The surface that this nanobody covered on the nitric oxide dioxygenase of Reichenbachiella was mostly helical, mixing nonpolar side chains with polar and charged ones and bordered by the target's N-terminal loop. All structures and binding verdicts here were predictions drawn from modelled interfaces, and none was measured.

Target sequence: MTNTVAITPYNKKLVRATFWMVEPKADEAAEIFYTKLFEMSPELRPLFKGNMRDQGKRMMEMLSTVVKGLNTLDVLAPLVRSMGRRHVNYGIKTEHYNMAAAALMYSLKEELQENWNEEVESAWLEVYQTVSDIMQSA

Starting nanobody: QLQLVESGGGLVQAGGSMRLSCAASGSAGTLRNGWHRQAPGKQRELVAAIGPVSTTYDDSVKGRFTISRDNTKNTVYLQMNSLKVEDTAVYYCARQAIEGYEPLEYWGQGTQVTVSS

Folding the sequences together gives this model.
């Protein structure tokens, strides 16, 4: 298959810049994300065992790694696929990735306020589409 | 609102080839494109999916079917080769998307593919 779509340099820059604004509030962003995700998909809650604060920190650390490595996603792909395999083991299904995308966009919108717009949303969606596709390819 | 328009179905002999097309009109934050099928009396099943960096195929079609996309035409294709009678089904294109912070799934109306022996 040769229909791969790369993240544009402009969108990588937007994602990095806006993530830098979110990073000091990472705990809040994670809380908003999981609150929204479980509102949309209550069936996911039992799949997350353990401390949700720690889960939020791990999620935000992975997001940081991906955002900082956007120019080297091919190097990161094994790590991302490994994370996808763990999600399958938890019982995460394909439809949950679409719900997670919506929850992530909502969390970022809440954190970024006036710095959130259609361009920023499109950039984050492009990044999310790419990462989730790698995860689901495991 | 996103609308999906399928074309290309019909009747074909076993061993033959057919190409399905799914053109999208409108715009949405699209996550994945896919082709599904439903044979009489069976549940709808995923046939193939395409994202920005990967493709996925049901085991029953690997090596015979190829999913591809043309972003300039906002169209997704399913090339079906070495068709078998068991490939007979209604084929649906689907697209996962987000609008207004809501996850959405769009479906085409379906196109019949009939493989005769």
């Amino acid at each position: 298959m040769t229909n791969t779509v790369a993240i544009t340099p402009y969108n990588k820059k937007l994602v990095r810049a806006t993530f830098w604004m979110v990073e000091p509030k990472a705990d809040e962003a994670a809380e908003i994300f999981y609150t929204k995700l479980f509102e949309m998909s209550p069936e996911l809650r039992p799949l997350f065992k353990g401390n949700m604060r720690d889960q939020g920190k791990r999620m935000m650390e992975m997001l940081s790694t991906v955002v900082k490595g956007l120019n080297t996603l091919d190097v990161l792909a094994p790590l991302v696929r490994s994370m996808g395999r763990r999600h399958v083991n938890y019982g995460i299904k394909t439809e949950h990735y679409n719900m997670a995308a919506a929850a992530l966009m909502y969390s970022l919108k809440e954190e970024l306020q006036e710095n959130w717009n259609e361009e920023v949303e499109s950039a984050w969606l492009e990044v999310y589409q790419t990462v989730s596709d790698i995860m689901q390819s495991a | 609102q996103l609308q999906l328009v399928e074309s290309g179905g019909g009747l074909v002999q076993a061993g033959g080839s057919m190409r399905l097309s799914c053109a999208a009109s409108g715009s949405a934050g699209t996550l994945r494109n896919g082709w599904h099928r439903q044979a009489p009396g069976k549940q709808r099943e995923l046939v193939a999916a395409i994202g920005p960096v990967s493709t996925t195929y049901d085991d029953s079609v690997k090596g015979r079917f190829t999913i591809s996309r043309d972003n300039t035409k906002n169209t997704v294709y399913l090339q079906m080769n070495s068709l078998k009678v068991e490939d007979t089904a209604v084929y649906y294109c689907a697209r996962q998307a987000i609008e207004g912070y809501e996850p959405l799934e769009y479906w085409g109306q379906g196109t019949q593919v009939t493989v005769s022996s």

Residues were numbered sequentially along each chain, without an antibody numbering scheme. Each round mutated the best design so far, called the template.

## Round 1: All three loops

L31H/V53N/Y101W/L104I changed four contacting residues. In the binder, L31 had rested on target N98 and Q129, V53 on target D133 and I134, and Y101 on target M105, Y106 and K109, while the L104 backbone hydrogen-bonded to target N98. Weighed against the template, the variant's predicted binding was far worse. No reliable complex emerged, and no single mutation could be blamed.

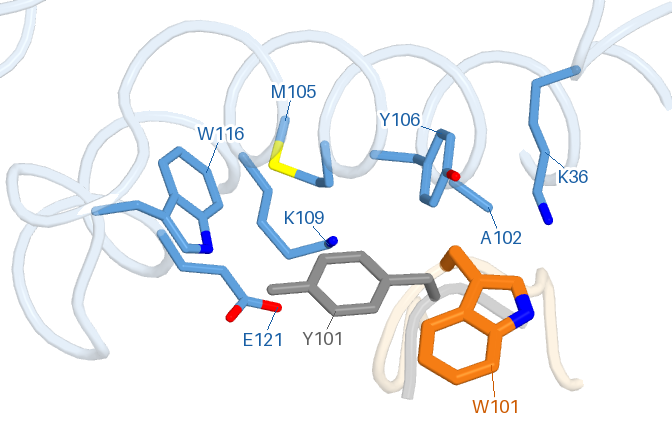
Y101W overlaid on the template's pose, with the old side chain gray, the new one orange and target residues, including M105, Y106 and W116, blue. Here and below, any dashes link polar atoms that lie close in one sampled model; some don't hold up in repeat predictions, and the text doesn't count them.

## Round 2: Leucine at 53

V53L lengthened a CDR2 side chain that had packed against target D133 and I134 while its backbone hydrogen-bonded to D133. The variant was expected to bind far worse. It could not be placed with confidence, so the cause was uncertain, but leucine's longer reach may have pushed that backbone away from the aspartate.

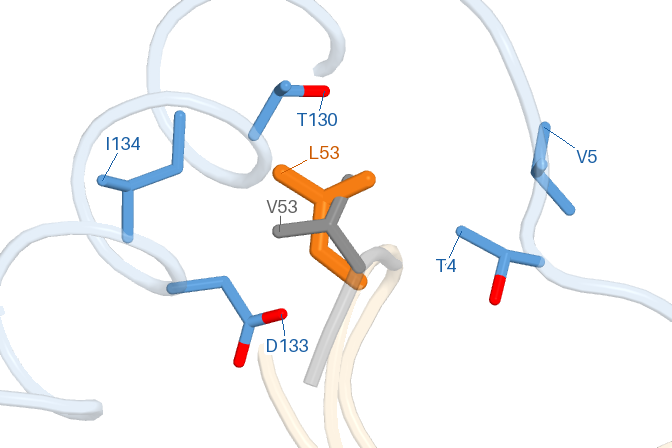
V53L beside target T4, D133 and I134.

## Round 3: Aspartate at 101

Y101D replaced the CDR3 tyrosine that lay against target M105, Y106 and K109 and hydrogen-bonded to target W116. The nanobody was now predicted to bind far less readily, and its position became uncertain. A short carboxylate presumably could not cover the surface that the ring had, and would have been costly to withdraw from water.

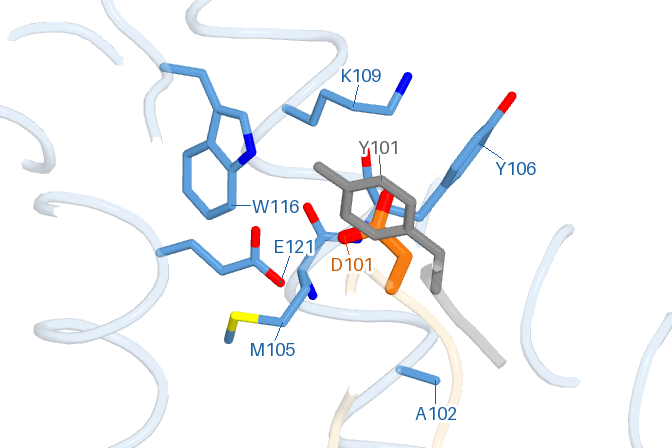
Y101D overlaid on the template's pose, near target M105, Y106, K109 and W116.

## Round 4: Serine at 29

G29S added a small side chain in CDR1, where glycine had only grazed target Q129. In the model, the mutation left complex formation about unchanged. Serine merely brushed target L125, apparently too short to gain a useful contact, and the starting design remained the template.

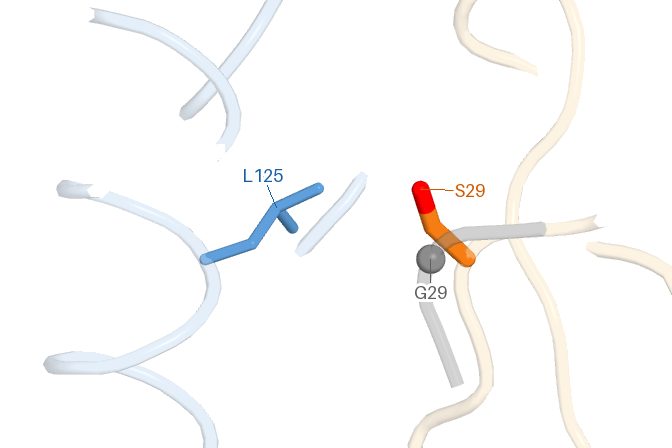
G29S beside target L125.

## Round 5: Histidine at 53

V53H put an imidazole ring where the CDR2 valine had met target D133 and I134. The mutant was expected to bind less avidly than the template, and it yielded no dependable pose. Histidine cost less than leucine had, so bulk alone did not explain the losses, although both suggested a site suited to compact, β-branched valine.

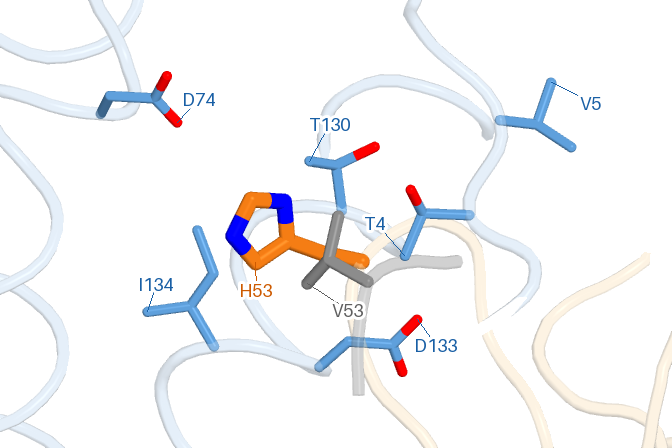
V53H near target T4, V5, D133 and I134.

## Round 6: Threonine at 98

I98T altered the CDR3 residue that sat on target A101 and A102. In the model, it appeared to leave the nanobody far worse at binding, with no well-defined complex. Threonine kept the β-branch but was smaller and polar, probably a poor match for two alanine methyl groups that offered its hydroxyl no partner.

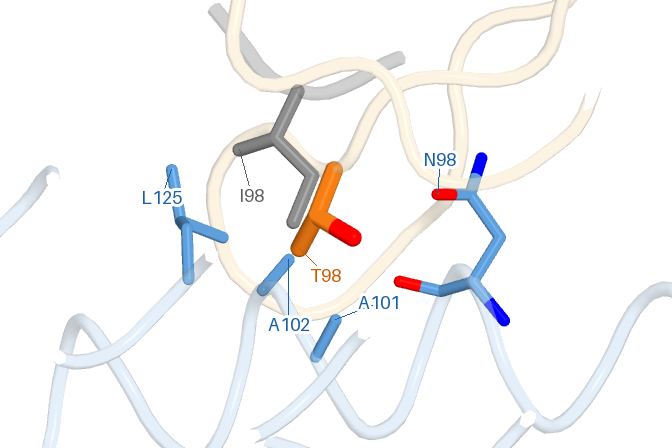
I98T overlaid on the template's pose, near target A101, A102 and L125.

## Round 7: Aspartate at 96

Q96D shortened and charged a CDR3 side chain that had leaned on target N98. Compared with the template, its computed binding was better, and it became the new template.

Aspartate kept the packing and added a hydrogen bond to target N98, plausibly because a carboxylate is a good acceptor for an asparagine amide. Elsewhere in the binder, the L31 backbone gained a hydrogen bond to target Q129 and the A97 backbone lost one to target N98, so the benefit may not have been purely local.

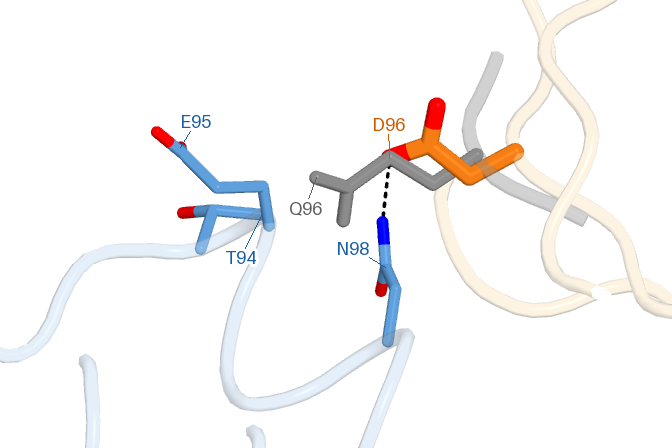
Q96D near target T94, E95 and N98.

## Round 8: Methionine at 98

I98M set a longer, unbranched chain in place of the isoleucine on target A101 and A102. By prediction, the variant bound worse. Methionine reached target M105, E121 and L125 and kept A102, but left A101. Its wider reach probably did not repay the loss of a close fit and the cost of ordering a flexible chain.

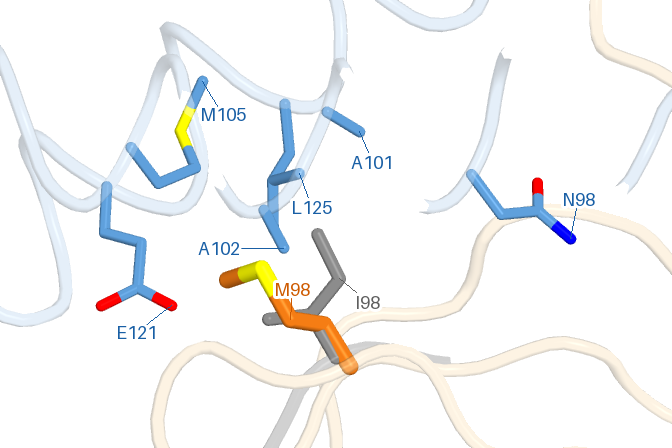
I98M among target A101, A102, M105, E121 and L125.

## Round 9: Asparagine at 32

R32N removed a CDR1 arginine that, in this template, only skimmed target T94 and Q129. The nanobody was now predicted to bind far less readily. No trustworthy pose was found, and such light contacts did not explain the loss. The arginine had formed a salt bridge with target D133 in the starting design, however, so its charge may still have mattered.

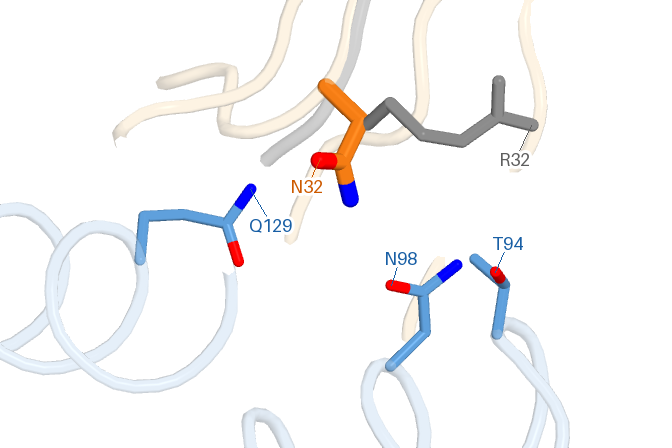
R32N overlaid on the template's pose, near target T94, N98 and Q129.

## Round 10: Arginine at 52

P52R replaced a CDR2 proline that had packed against target Q129, T130 and D133 and shared a backbone hydrogen bond with target V5. The mutation was predicted to favor complex formation, and it joined Q96D in the template.

Arginine kept the backbone link, formed a salt bridge with target E126, and hydrogen-bonded to target T130 and the backbones of V5 and A6. Its own backbone also bonded to target D133. Tying the N-terminal loop to the helix in this way apparently outweighed the loss of hydrogen bonds from binder S54 to target D133 and from binder L31 to target Q129.

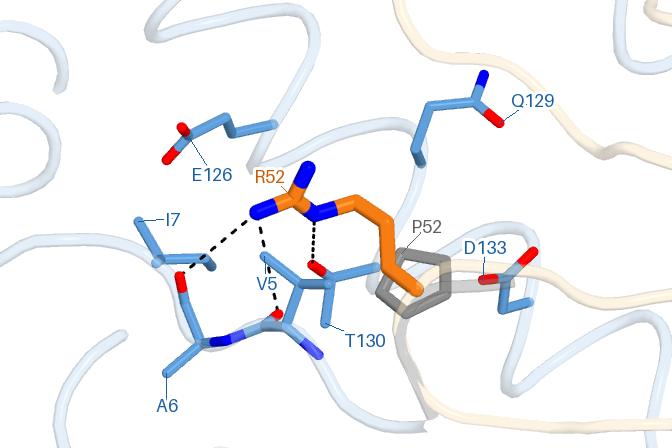
P52R among target V5, A6, E126, T130 and D133.

## Round 11: Tryptophan at 101

Y101W, this time alone, enlarged the ring that lay on target M105, Y106 and K109 and hydrogen-bonded to target W116. The mutant was expected to bind far less avidly than the template, and it had no convincing placement. Together with Y101D, this suggested that neither aromaticity nor polarity sufficed, and that the site suited the particular shape and hydroxyl of tyrosine.

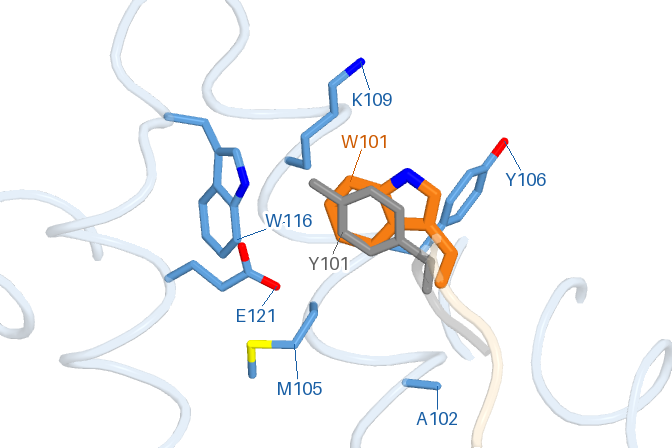
Y101W near target M105, Y106, K109 and W116.

## Round 12: Leucine at 50

I50L moved the branch point of a CDR2 side chain that touched target N3. In the model, it left the nanobody about as good at binding as before. Leucine made the same contact, suggesting that this loop residue did not distinguish between the isomers, and the template kept isoleucine.

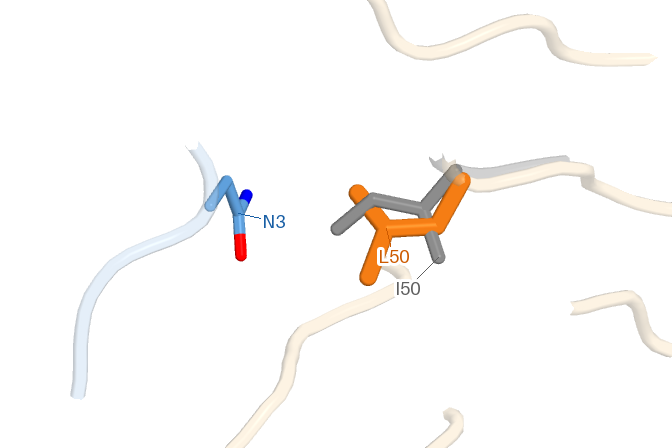
I50L beside target N3.

## Round 13: Positions 29, 54, 98 and 103

G29Y/S54T/I98V/P103A spanned all three loops. In the binder, G29 had made no lasting contact, S54 had just reached target D133 and S137, I98 had sat on target A101 and A102, and P103 on target N98 and M99. Set against the template, the variant's predicted binding was better, and all four mutations were carried forward.

The new Y29 lay against target L125 and Q129 and hydrogen-bonded to Q129 and the E126 backbone. Binder T54 settled onto target D133 and S137, V98 covered target A102 and L125, and A103 kept the proline's contacts. Binder L31 traded packing on target Q129 for packing on target A101 and regained its backbone bond to Q129. Binder R52 gained a hydrogen bond to the same glutamine but lost its backbone-to-backbone link with target V5. The tyrosine was a plausible contributor, but this round could not apportion the credit.

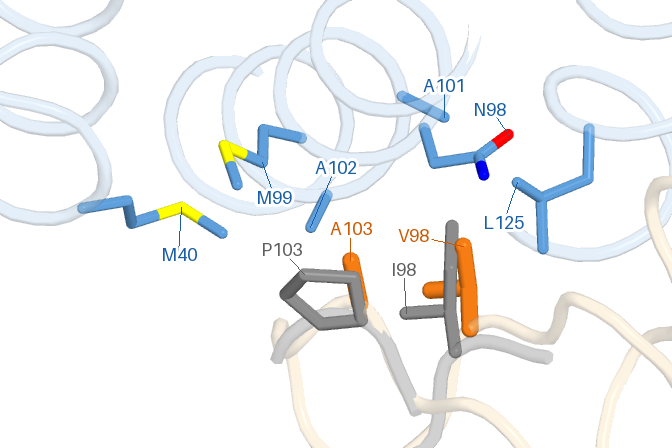
I98V and P103A near target N98, M99, A102 and L125.

## Round 14: Positions 29, 32, 96 and 98

Y29R/R32S/D96L/V98K altered the charge at four binder positions. Y29 had engaged target L125, E126 and Q129, R32 had again been salt-bridged to target D133, D96 had hydrogen-bonded to target N98, and V98 had covered target A102 and L125. The variant was predicted to bind far worse and gave no credible complex. Lost polar partnerships and a lysine on a nonpolar patch were likely causes, though their effects could not be separated.

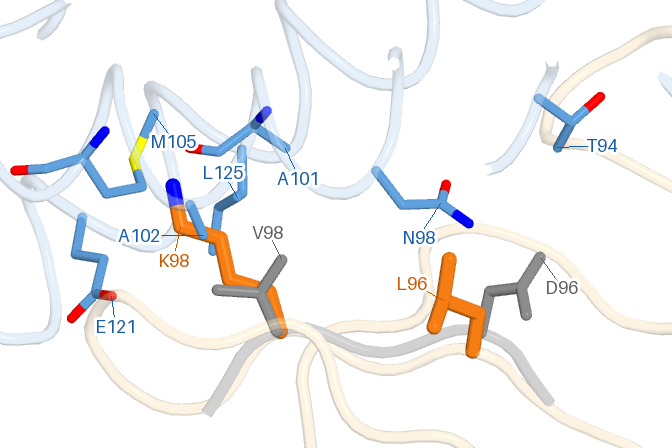
V98K and D96L overlaid on the template's pose, near target N98, A101, A102 and L125.

## Round 15: Phenylalanine at 29

Y29F removed only the hydroxyl from the CDR1 tyrosine, which had rested on target L125 and Q129 and hydrogen-bonded to Q129 and the E126 backbone. The mutation was computed to disfavor complex formation strongly. Phenylalanine retained the packing but lost both hydrogen bonds, implying that the hydroxyl supplied much of this residue's value. The template kept tyrosine.

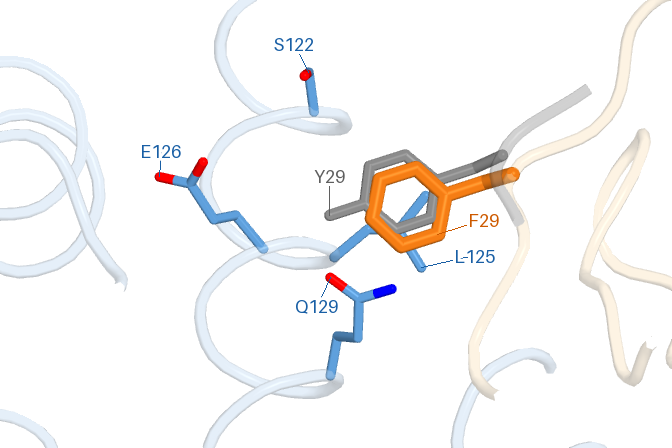
Y29F beside target L125, E126 and Q129.

## The resulting design

The best design carried G29Y/P52R/S54T/Q96D/I98V/P103A. It was predicted to bind far better than the starting nanobody, although its interface was modelled with only moderate confidence.

Final sequence: QLQLVESGGGLVQAGGSMRLSCAASGSAYTLRNGWHRQAPGKQRELVAAIGRVTTTYDDSVKGRFTISRDNTKNTVYLQMNSLKVEDTAVYYCARDAVEGYEALEYWGQGTQVTVSS

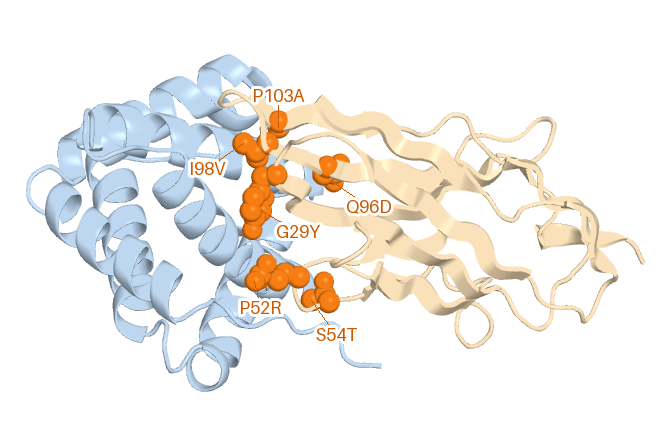
The final complex, with the target pale blue, the binder pale orange and side chains that differ from the start as orange spheres.

Around target E126, Q129 and D133, the predictions favored a polar network. The binder supplied it with a tyrosine at 29, hydroxyl included, an arginine at 32 near D133, and an arginine at 52 reaching both E126 and the target's N-terminal loop. In CDR3 they favored an aspartate at 96 facing target N98, a compact, branched nonpolar residue at 98 over target A102, and a tyrosine at 101 against target M105, Y106, K109 and W116. Binder position 53 did best with valine, whereas 50 accepted either isoleucine or leucine. Binder T54, V98 and A103 were never tested singly.

The predictions argued against enlarging binder position 53, putting a polar or long, flexible chain at 98, removing the arginine at 32, or replacing either tyrosine, even with another aromatic residue.